Minibinder design against bacterial holo-[acyl-carrier-protein] synthase

A phenylalanine on a beta strand, surrounded by isoleucine, leucine and valine side chains, marked this site on bacterial holo-[acyl-carrier-protein] synthase. Serines and charged residues bordered the greasy patch. All structures and outcomes described here were computed, and none was measured.

Target sequence: MIRGIGIDIISVEKVARALSRQARFRNRVFTPPEQALCEQRPSPATHYAGKFAAKEAFLKALGREERRGIGWRDIEVLNTPGGQPYYRISGPAGAALAEAGGKVLLSLSHSDGFAVAFCLIEK

Starting binder, 63 residues: DEIIDVMIFYLYLEDDDGNRYYIIIIFFFPTDDDAWLYAIVYVFDEDGNLILELELDPEDLTR

Predicted complex (target, then binder):
Amino acid sequence: MIRGIGIDIISVEKVARALSRQARFRNRVFTPPEQALCEQRPSPATHYAGKFAAKEAFLKALGREERRGIGWRDIEVLNTPGGQPYYRISGPAGAALAEAGGKVLLSLSHSDGFAVAFCLIEK
Amino acid sequence: DEIIDVMIFYLYLEDDDGNRYYIIIIFFFPTDDDAWLYAIVYVFDEDGNLILELELDPEDLTR
Repeated sequence: MIRGIGIDIISVEKVARALSRQARFRNRVFTPPEQALCEQRPSPATHYAGKFAAKEAFLKALGREERRGIGWRDIEVLNTPGGQPYYRISGPAGAALAEAGGKVLLSLSHSDGFAVAFCLIEK
Repeated sequence: DEIIDVMIFYLYLEDDDGNRYYIIIIFFFPTDDDAWLYAIVYVFDEDGNLILELELDPEDLTR
């Protein structure tokens, strides 16, 4: 049963600028494992953008009231060995997810300088 | 200058029960901005049935 849907789209260039010009952006938003995953890729900014869009999509899937108090790093976006993205949710975000339905799914796409995320929460 | 650009994305996901979802997202933008105005989301099951249709804006997603 679908309990929530969130989407987001973000410019890869906008994220690249944030990474280069905002000294704290990388560490405030992404955990060390997330950073390692992005930095291993030929275009790290593309992968940072995907993960950021996925975090935004998750917050939107929860709803406006449930987003309060959730930190970016509580919404980890990791990859399987085969490269498939998935969420690892902790802290206040974990409690909110459990209340909403408990299961969360992610699909990411990159095209034309944008990253797009679709988040599905189901019971 | 108030021209609306459209971007279409096709996504796929499969839940733990093996249900497959095909997603079409259509974003509507002003041409001079990377901030989208609204999007339409279609979700189809593997048989092609439309199971969800939503119009969403960047600020307020309520499902």

That phenylalanine was the target's Phe118. The binder's four strands lay across it and its neighbors, while the binder's C-terminal tail reached a target helix bearing Lys60 and Arg64. Each variant was made from the parent sequence, the best design up to that point, and compared with it.

Variant 1. Binder Leu13 to Arg and Ile23 to Pro replaced residues in the first and second strands. Both had touched target Phe118, and Leu13 also met Leu105, Ser107 and Leu120. The modeled complex suggested that the pair greatly loosened binding, and the parent sequence stayed. No reliable placement of the binder emerged. A charge on a hydrophobic patch and a proline that disrupts strand hydrogen bonding were both plausible causes.

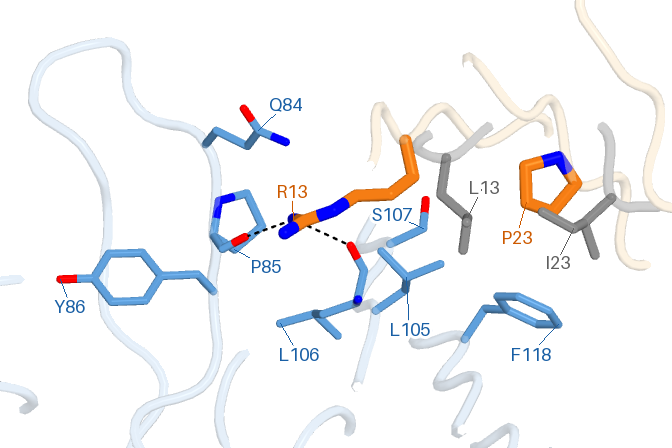
Binder Leu13 to Arg and Ile23 to Pro are shown near target Leu105, Ser107 and Phe118, with old side chains gray, new ones orange and target residues blue. These views use one predicted model apiece and draw its polar contacts as dashes; a bond that most other predictions lack is treated as absent in the text.

Variant 2. The binder took Leu11 to Phe, Leu54 to Gln and Leu61 to Ile. In the first strand, Leu11 had rested against target Ser107, Leu108 and Ser109; the fourth strand's Leu54 met target Ile5, and the tail's Leu61 met Lys60. According to the prediction, the binder became better at holding the target, and all three replacements were kept. Phe11 retained the old contacts and reached target Val116 and Phe118, Gln54 still met Ile5, and Ile61 added Gly63. Binder Tyr12 lost a backbone hydrogen bond to target Ser107. The ring probably covered the hydrophobic patch more fully, though its effect was not isolated.

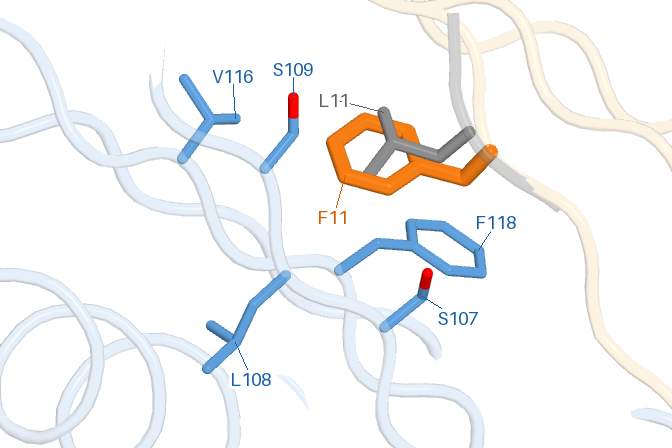
Binder Leu11 to Phe is shown with target Ser107, Leu108, Ser109, Val116 and Phe118.

Variant 3. Binder Gln54 to Met changed a residue lying against target Ile5, and Arg63 to Asn changed the last residue, which had no consistent partner. The pair was a large predicted loss for binding and was dropped. The binder could not be placed with confidence. The old contacts did not explain this, since position 54 had accommodated both leucine and glutamine.

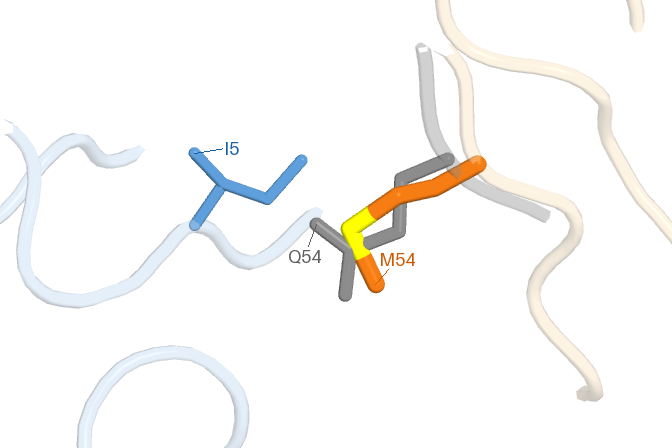
Binder Gln54 to Met is shown beside target Ile5.

Variant 4. Binder Phe9 to Ile and Asp15 to Ser both fell in the first strand. Phe9 had touched target Ile9 and Val116, while Asp15 lay against Leu105 and the like-charged Glu122. In this model, the binder appeared no better or worse at binding, so the parent sequence stayed. The new isoleucine kept only Val116, and Ser15 hydrogen-bonded to Glu122. Relief of charge repulsion may have offset the lost ring contact, or neither mattered much.

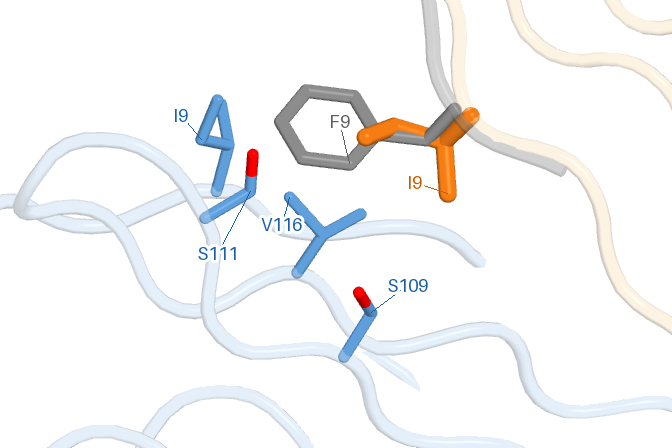
Binder Phe9 to Ile is shown with target Ile9, Ser109, Ser111 and Val116.

Variant 5. Binder Phe9 to Leu altered the same contact with target Ile9 and Val116, and Tyr12 to Ser changed a residue that only grazed target Ser107. The modeling suggested much looser binding, and neither replacement was kept. No dependable complex was obtained. Since isoleucine had been tolerated at position 9, losing that ring alone seemed an insufficient reason. Leucine and serine both favor strands less than the residues they replaced, which may have unsettled the binder's sheet.

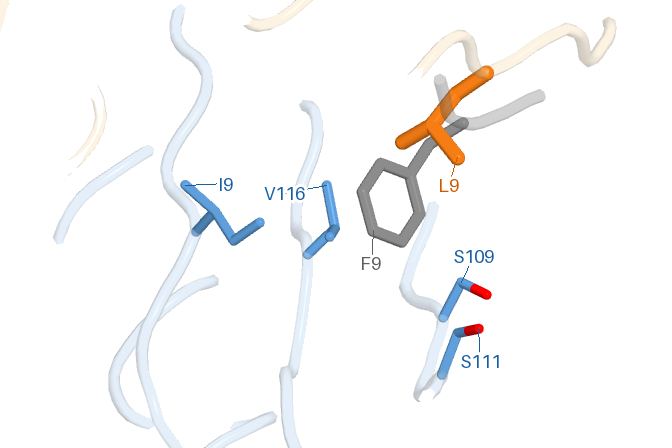
Binder Phe9 to Leu is shown with target Ile9, Ser109, Ser111 and Val116.

Variant 6. Binder Phe29 to Arg removed a second-strand ring from target Ile9, and Leu56 to Ser shortened a fourth-strand side chain touching target Ile5 and Ile7. The prediction made the binder better at holding the target, and this became the parent sequence. Arg29 lay against target Phe114, as binder Trp36 now did, while Ser56 only brushed Ile7. Arginine can sit favorably against an aromatic ring, which may have helped, but the two replacements were not tested separately.

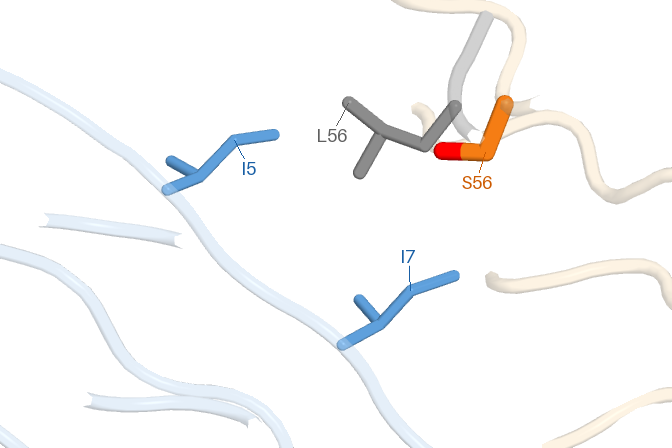
Binder Leu56 to Ser is shown with target Ile5 and Ile7.

Variant 7. Binder Ser56 to Leu reversed the replacement beside target Ile7, and Arg63 to Ser changed the terminal residue, by then resting on target Ile10. The pair was a predicted gain for binding and was carried forward. Leu56 regained firm contact with Ile7. Ser63 touched target Glu56 and made side-chain and backbone hydrogen bonds with Asp8. Binder Ile61 formed a backbone-to-backbone hydrogen bond with target Ile9, and binder Thr62 gained a backbone hydrogen bond to target Lys60. The small hydroxyl side chain may have let the tail settle along the target strand.

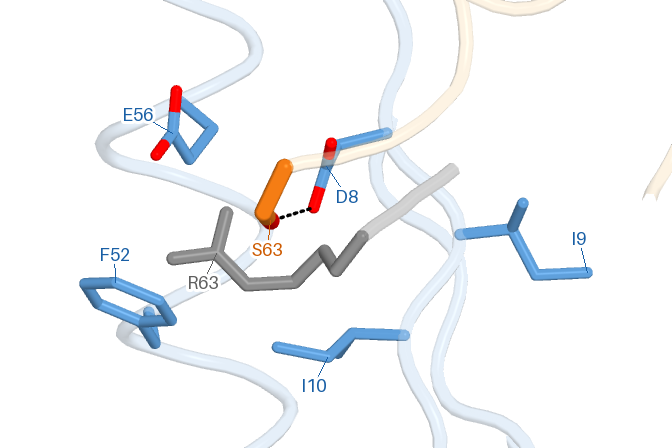
Binder Arg63 to Ser is shown with target Asp8, Ile9, Ile10, Phe52 and Glu56.

Variant 8. Binder Ile61 to Met and Ser63 to Tyr both altered the tail. Ile61 had touched target Ile7 and bonded to the Ile9 backbone, while Ser63 engaged Asp8 and Glu56. In this model, the binder appeared worse at binding, and the parent sequence stayed. Met61 only skimmed target Lys60, Tyr63 found no lasting partner, and binder Thr62 lost its hydrogen bond. Tyrosine may have been too bulky, or methionine less suited than beta-branched isoleucine to an extended backbone.

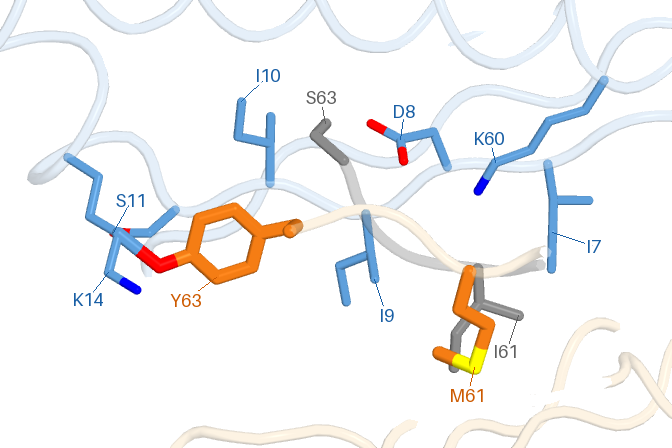
Binder Ser63 to Tyr and Ile61 to Met are shown with target Ile7, Asp8, Ile9 and Lys60.

Variant 9. Binder Ile3 to Asn and Asp57 to Ser changed loop residues that had no persistent contact with the target. The modeled complex suggested tighter binding, and both were kept. Neither new residue engaged the target, although the side chain of binder Ile61 shifted from target Ile7 to Ile9. The contacts did not explain the gain, which may have come indirectly through the binder's own conformation.

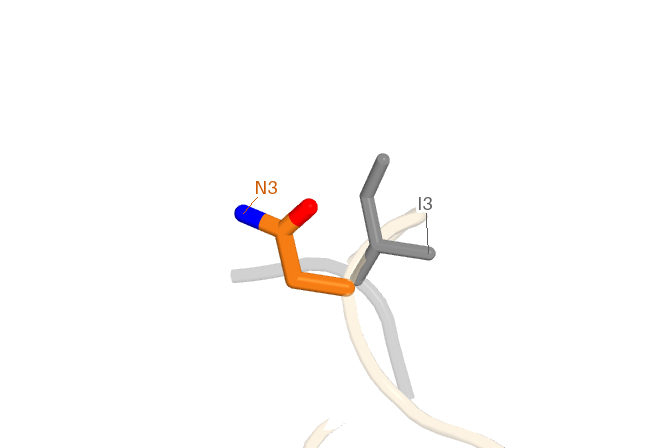
Binder Ile3 to Asn is shown, with no target residue near enough to draw.

Variant 10. Binder Trp36 to Phe changed a loop residue touching target Ile9 and Phe114, and Asp60 to Glu changed a tail residue with a backbone hydrogen bond to target Lys60. According to the prediction, the binder held the target no better or worse, so neither was adopted. Both new residues kept the old contacts, though binder Met7, Arg29 and Ile61 lost some of theirs. A smaller ring apparently sufficed, and a backbone bond need not depend on side-chain length.

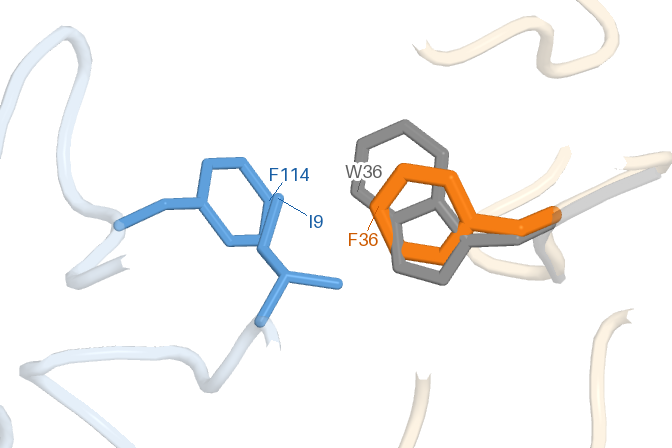
Binder Trp36 to Phe is shown with target Ile9 and Phe114.

Variant 11. Binder Trp36 to Phe, again at target Ile9 and Phe114, was paired with Glu2 to Pro, in a loop with no regular target contact. The combination was predicted to be binding-neutral and was not retained. Phe36 kept both partners, and Pro2 acquired none. This second result suggested that tryptophan's extra bulk and ring nitrogen added little here.

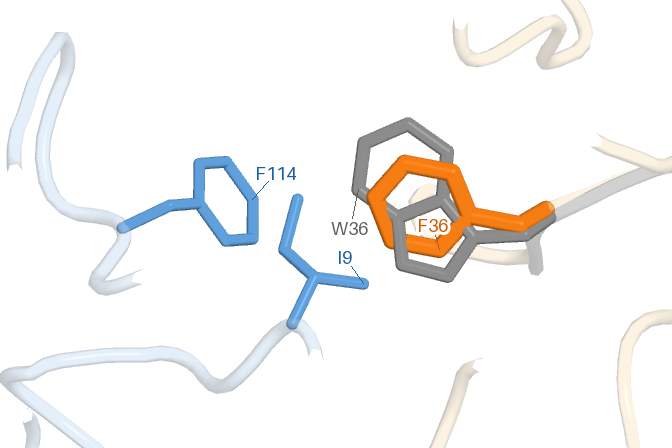
Binder Trp36 to Phe, from the variant also carrying Glu2 to Pro, is shown with target Ile9 and Phe114.

Variant 12. Binder Ile25 to Val trimmed a second-strand residue touching target Ile7 and Phe118, and Glu59 to Met changed one that grazed target Lys60 and Arg64. In this model, binding appeared about the same, and the parent sequence stayed. Val25 kept Ile7 but lost Phe118, while Met59 remained peripheral. Binder Phe11, Leu13 and Ile23 probably covered Phe118 well enough without it.

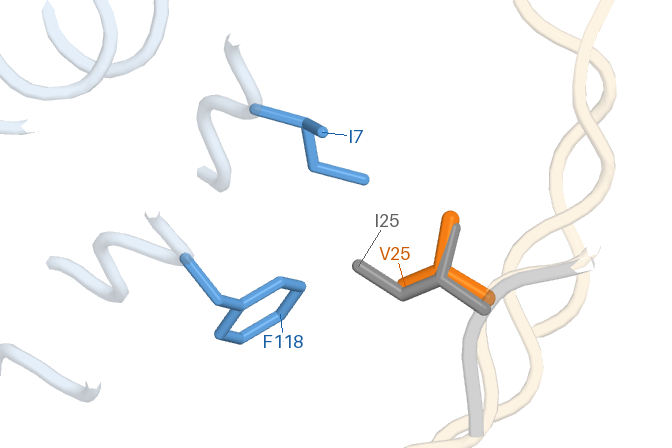
Binder Ile25 to Val is shown with target Ile7 and Phe118.

Variant 13. Binder Leu13 to Glu replaced a side chain touching target Leu105, Leu106, Ser107, Phe118 and Leu120. It came with Ile51 to Phe, in the fourth strand against target Ile2. The modeled complex suggested far looser binding, and both were discarded. Glu13 hydrogen-bonded to Ser107 and still met Leu105 but lost the rest, and binder Phe11 lost target Val116 and Phe118. Phe51 kept Ile2. Together with variant 1, this suggested that the patch disfavored either charge at position 13, although neither was tested alone.

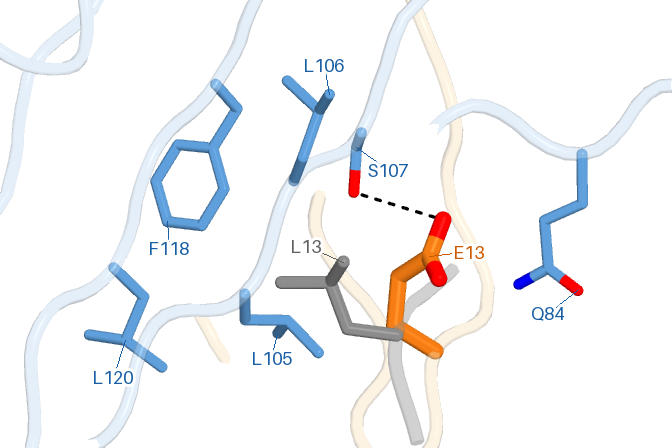
Binder Leu13 to Glu is shown with target Leu105, Leu106, Ser107, Phe118 and Leu120.

Variant 14. The binder took Phe9 to Met, Ile61 to Arg and Ser63 to Asp. Phe9 had touched target Ser111 and Val116, Ile61 had held target Ile9, and Ser63 had engaged Asp8 and Glu56. The prediction made the binder much worse at holding the target, and the parent sequence stayed. Met9 kept only Val116, and both new tail residues lost steady contact. A new salt bridge from binder Asp60 to target Arg64 did not compensate. Asp63 was plausibly repelled by the acidic Asp8 and Glu56, and Arg61 was probably a poor partner for hydrophobic Ile9.

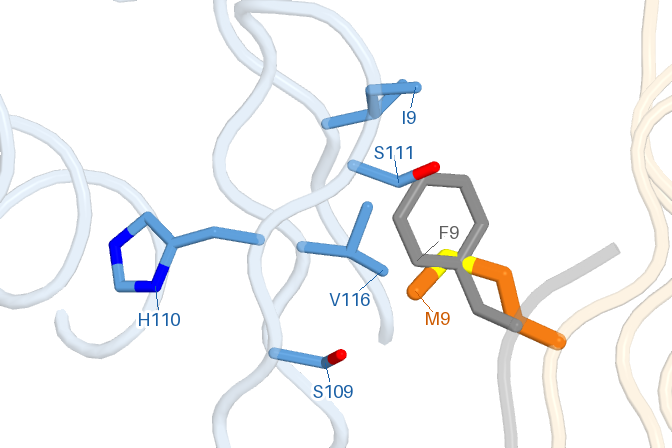
Binder Phe9 to Met is shown with target Ile9, Ser109, His110, Ser111 and Val116.

Variant 15. Binder Glu59 to Asp and Asp60 to Glu swapped the tail's acids. Glu59 had lightly brushed target Lys60 and Arg64, and Asp60 made the backbone hydrogen bond to Lys60. The swap was computed to be binding-neutral and was not kept. Asp59 brushed only Lys60, and Glu60 preserved the bond. With charge unchanged, side-chain length seemed to matter little beside this basic helix.

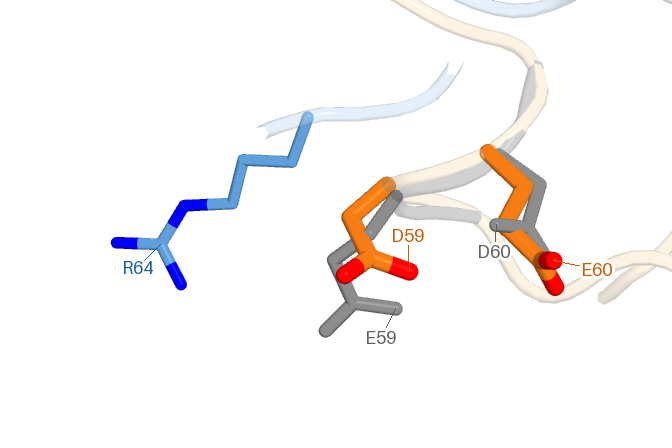
Binder Asp60 to Glu and Glu59 to Asp are shown with target Arg64.

Variant 16. Binder Asp15 to His changed the residue against target Leu105 and Glu122, and Leu56 to Ala shortened the one against target Ile7. In this model, the binder appeared far worse at binding, and neither was adopted. His15 left Leu105, touched target Lys103 and hydrogen-bonded to Glu122, while Ala56 scarcely reached Ile7. Lost hydrophobic contact may have contributed, but serine had been tolerated at each position in earlier parent sequences or variants, so the contacts did not fully explain the drop.

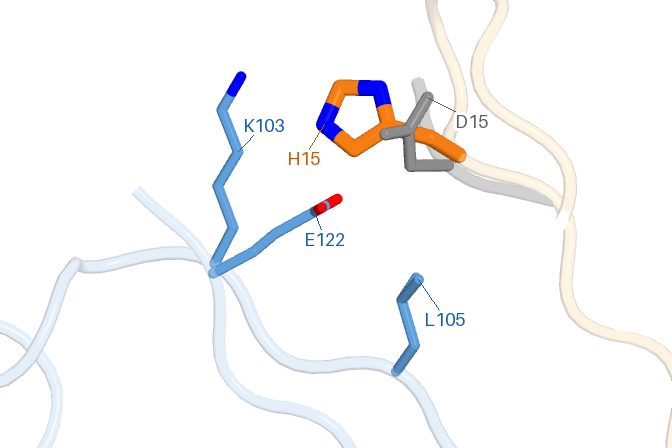
Binder Asp15 to His is shown with target Lys103, Leu105 and Glu122.

The best design overall was variant 9, which had a confidently modeled interface and was predicted to bind far better than the starting binder. It carried Ile3 to Asn, Leu11 to Phe, Phe29 to Arg, Leu54 to Gln, Asp57 to Ser, Leu61 to Ile and Arg63 to Ser.

Final sequence: DENIDVMIFYFYLEDDDGNRYYIIIIFFRPTDDDAWLYAIVYVFDEDGNLILEQELSPEDITS

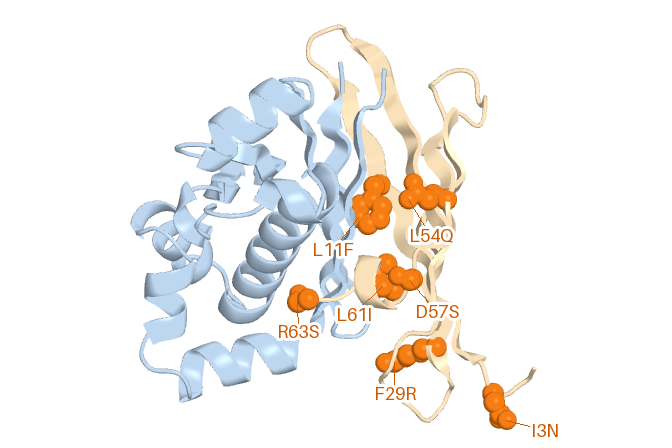
The final complex is shown with the target pale blue, the binder pale orange and the side chains that differ from the start as orange spheres.

The predictions favored hydrophobic cover for the target's sheet, although grouped replacements left individual contributions uncertain. Binder Phe11, Leu13 and Ile23 covered target Phe118 and its surroundings, while Ile25, Phe27 and Leu56 covered target Ile7, and Phe9 met Val116. Beside target Phe114, the favored design had arginine at binder position 29 and an aromatic ring at 36, where tryptophan and phenylalanine served about equally. In the tail, the predictions favored isoleucine at 61, bonded to the backbone of target Ile9, and a small hydrogen-bonding serine at 63 for target Asp8.

Binder positions 2, 25, 59 and 60 tolerated the replacements tried, and hydrogen bonding from position 15 to target Glu122 brought no predicted gain. The predictions argued against charge at binder position 13, proline in the second strand, leucine at 9 combined with serine at 12, and tails that gave up Ile61 and Ser63 for bulkier or charged residues.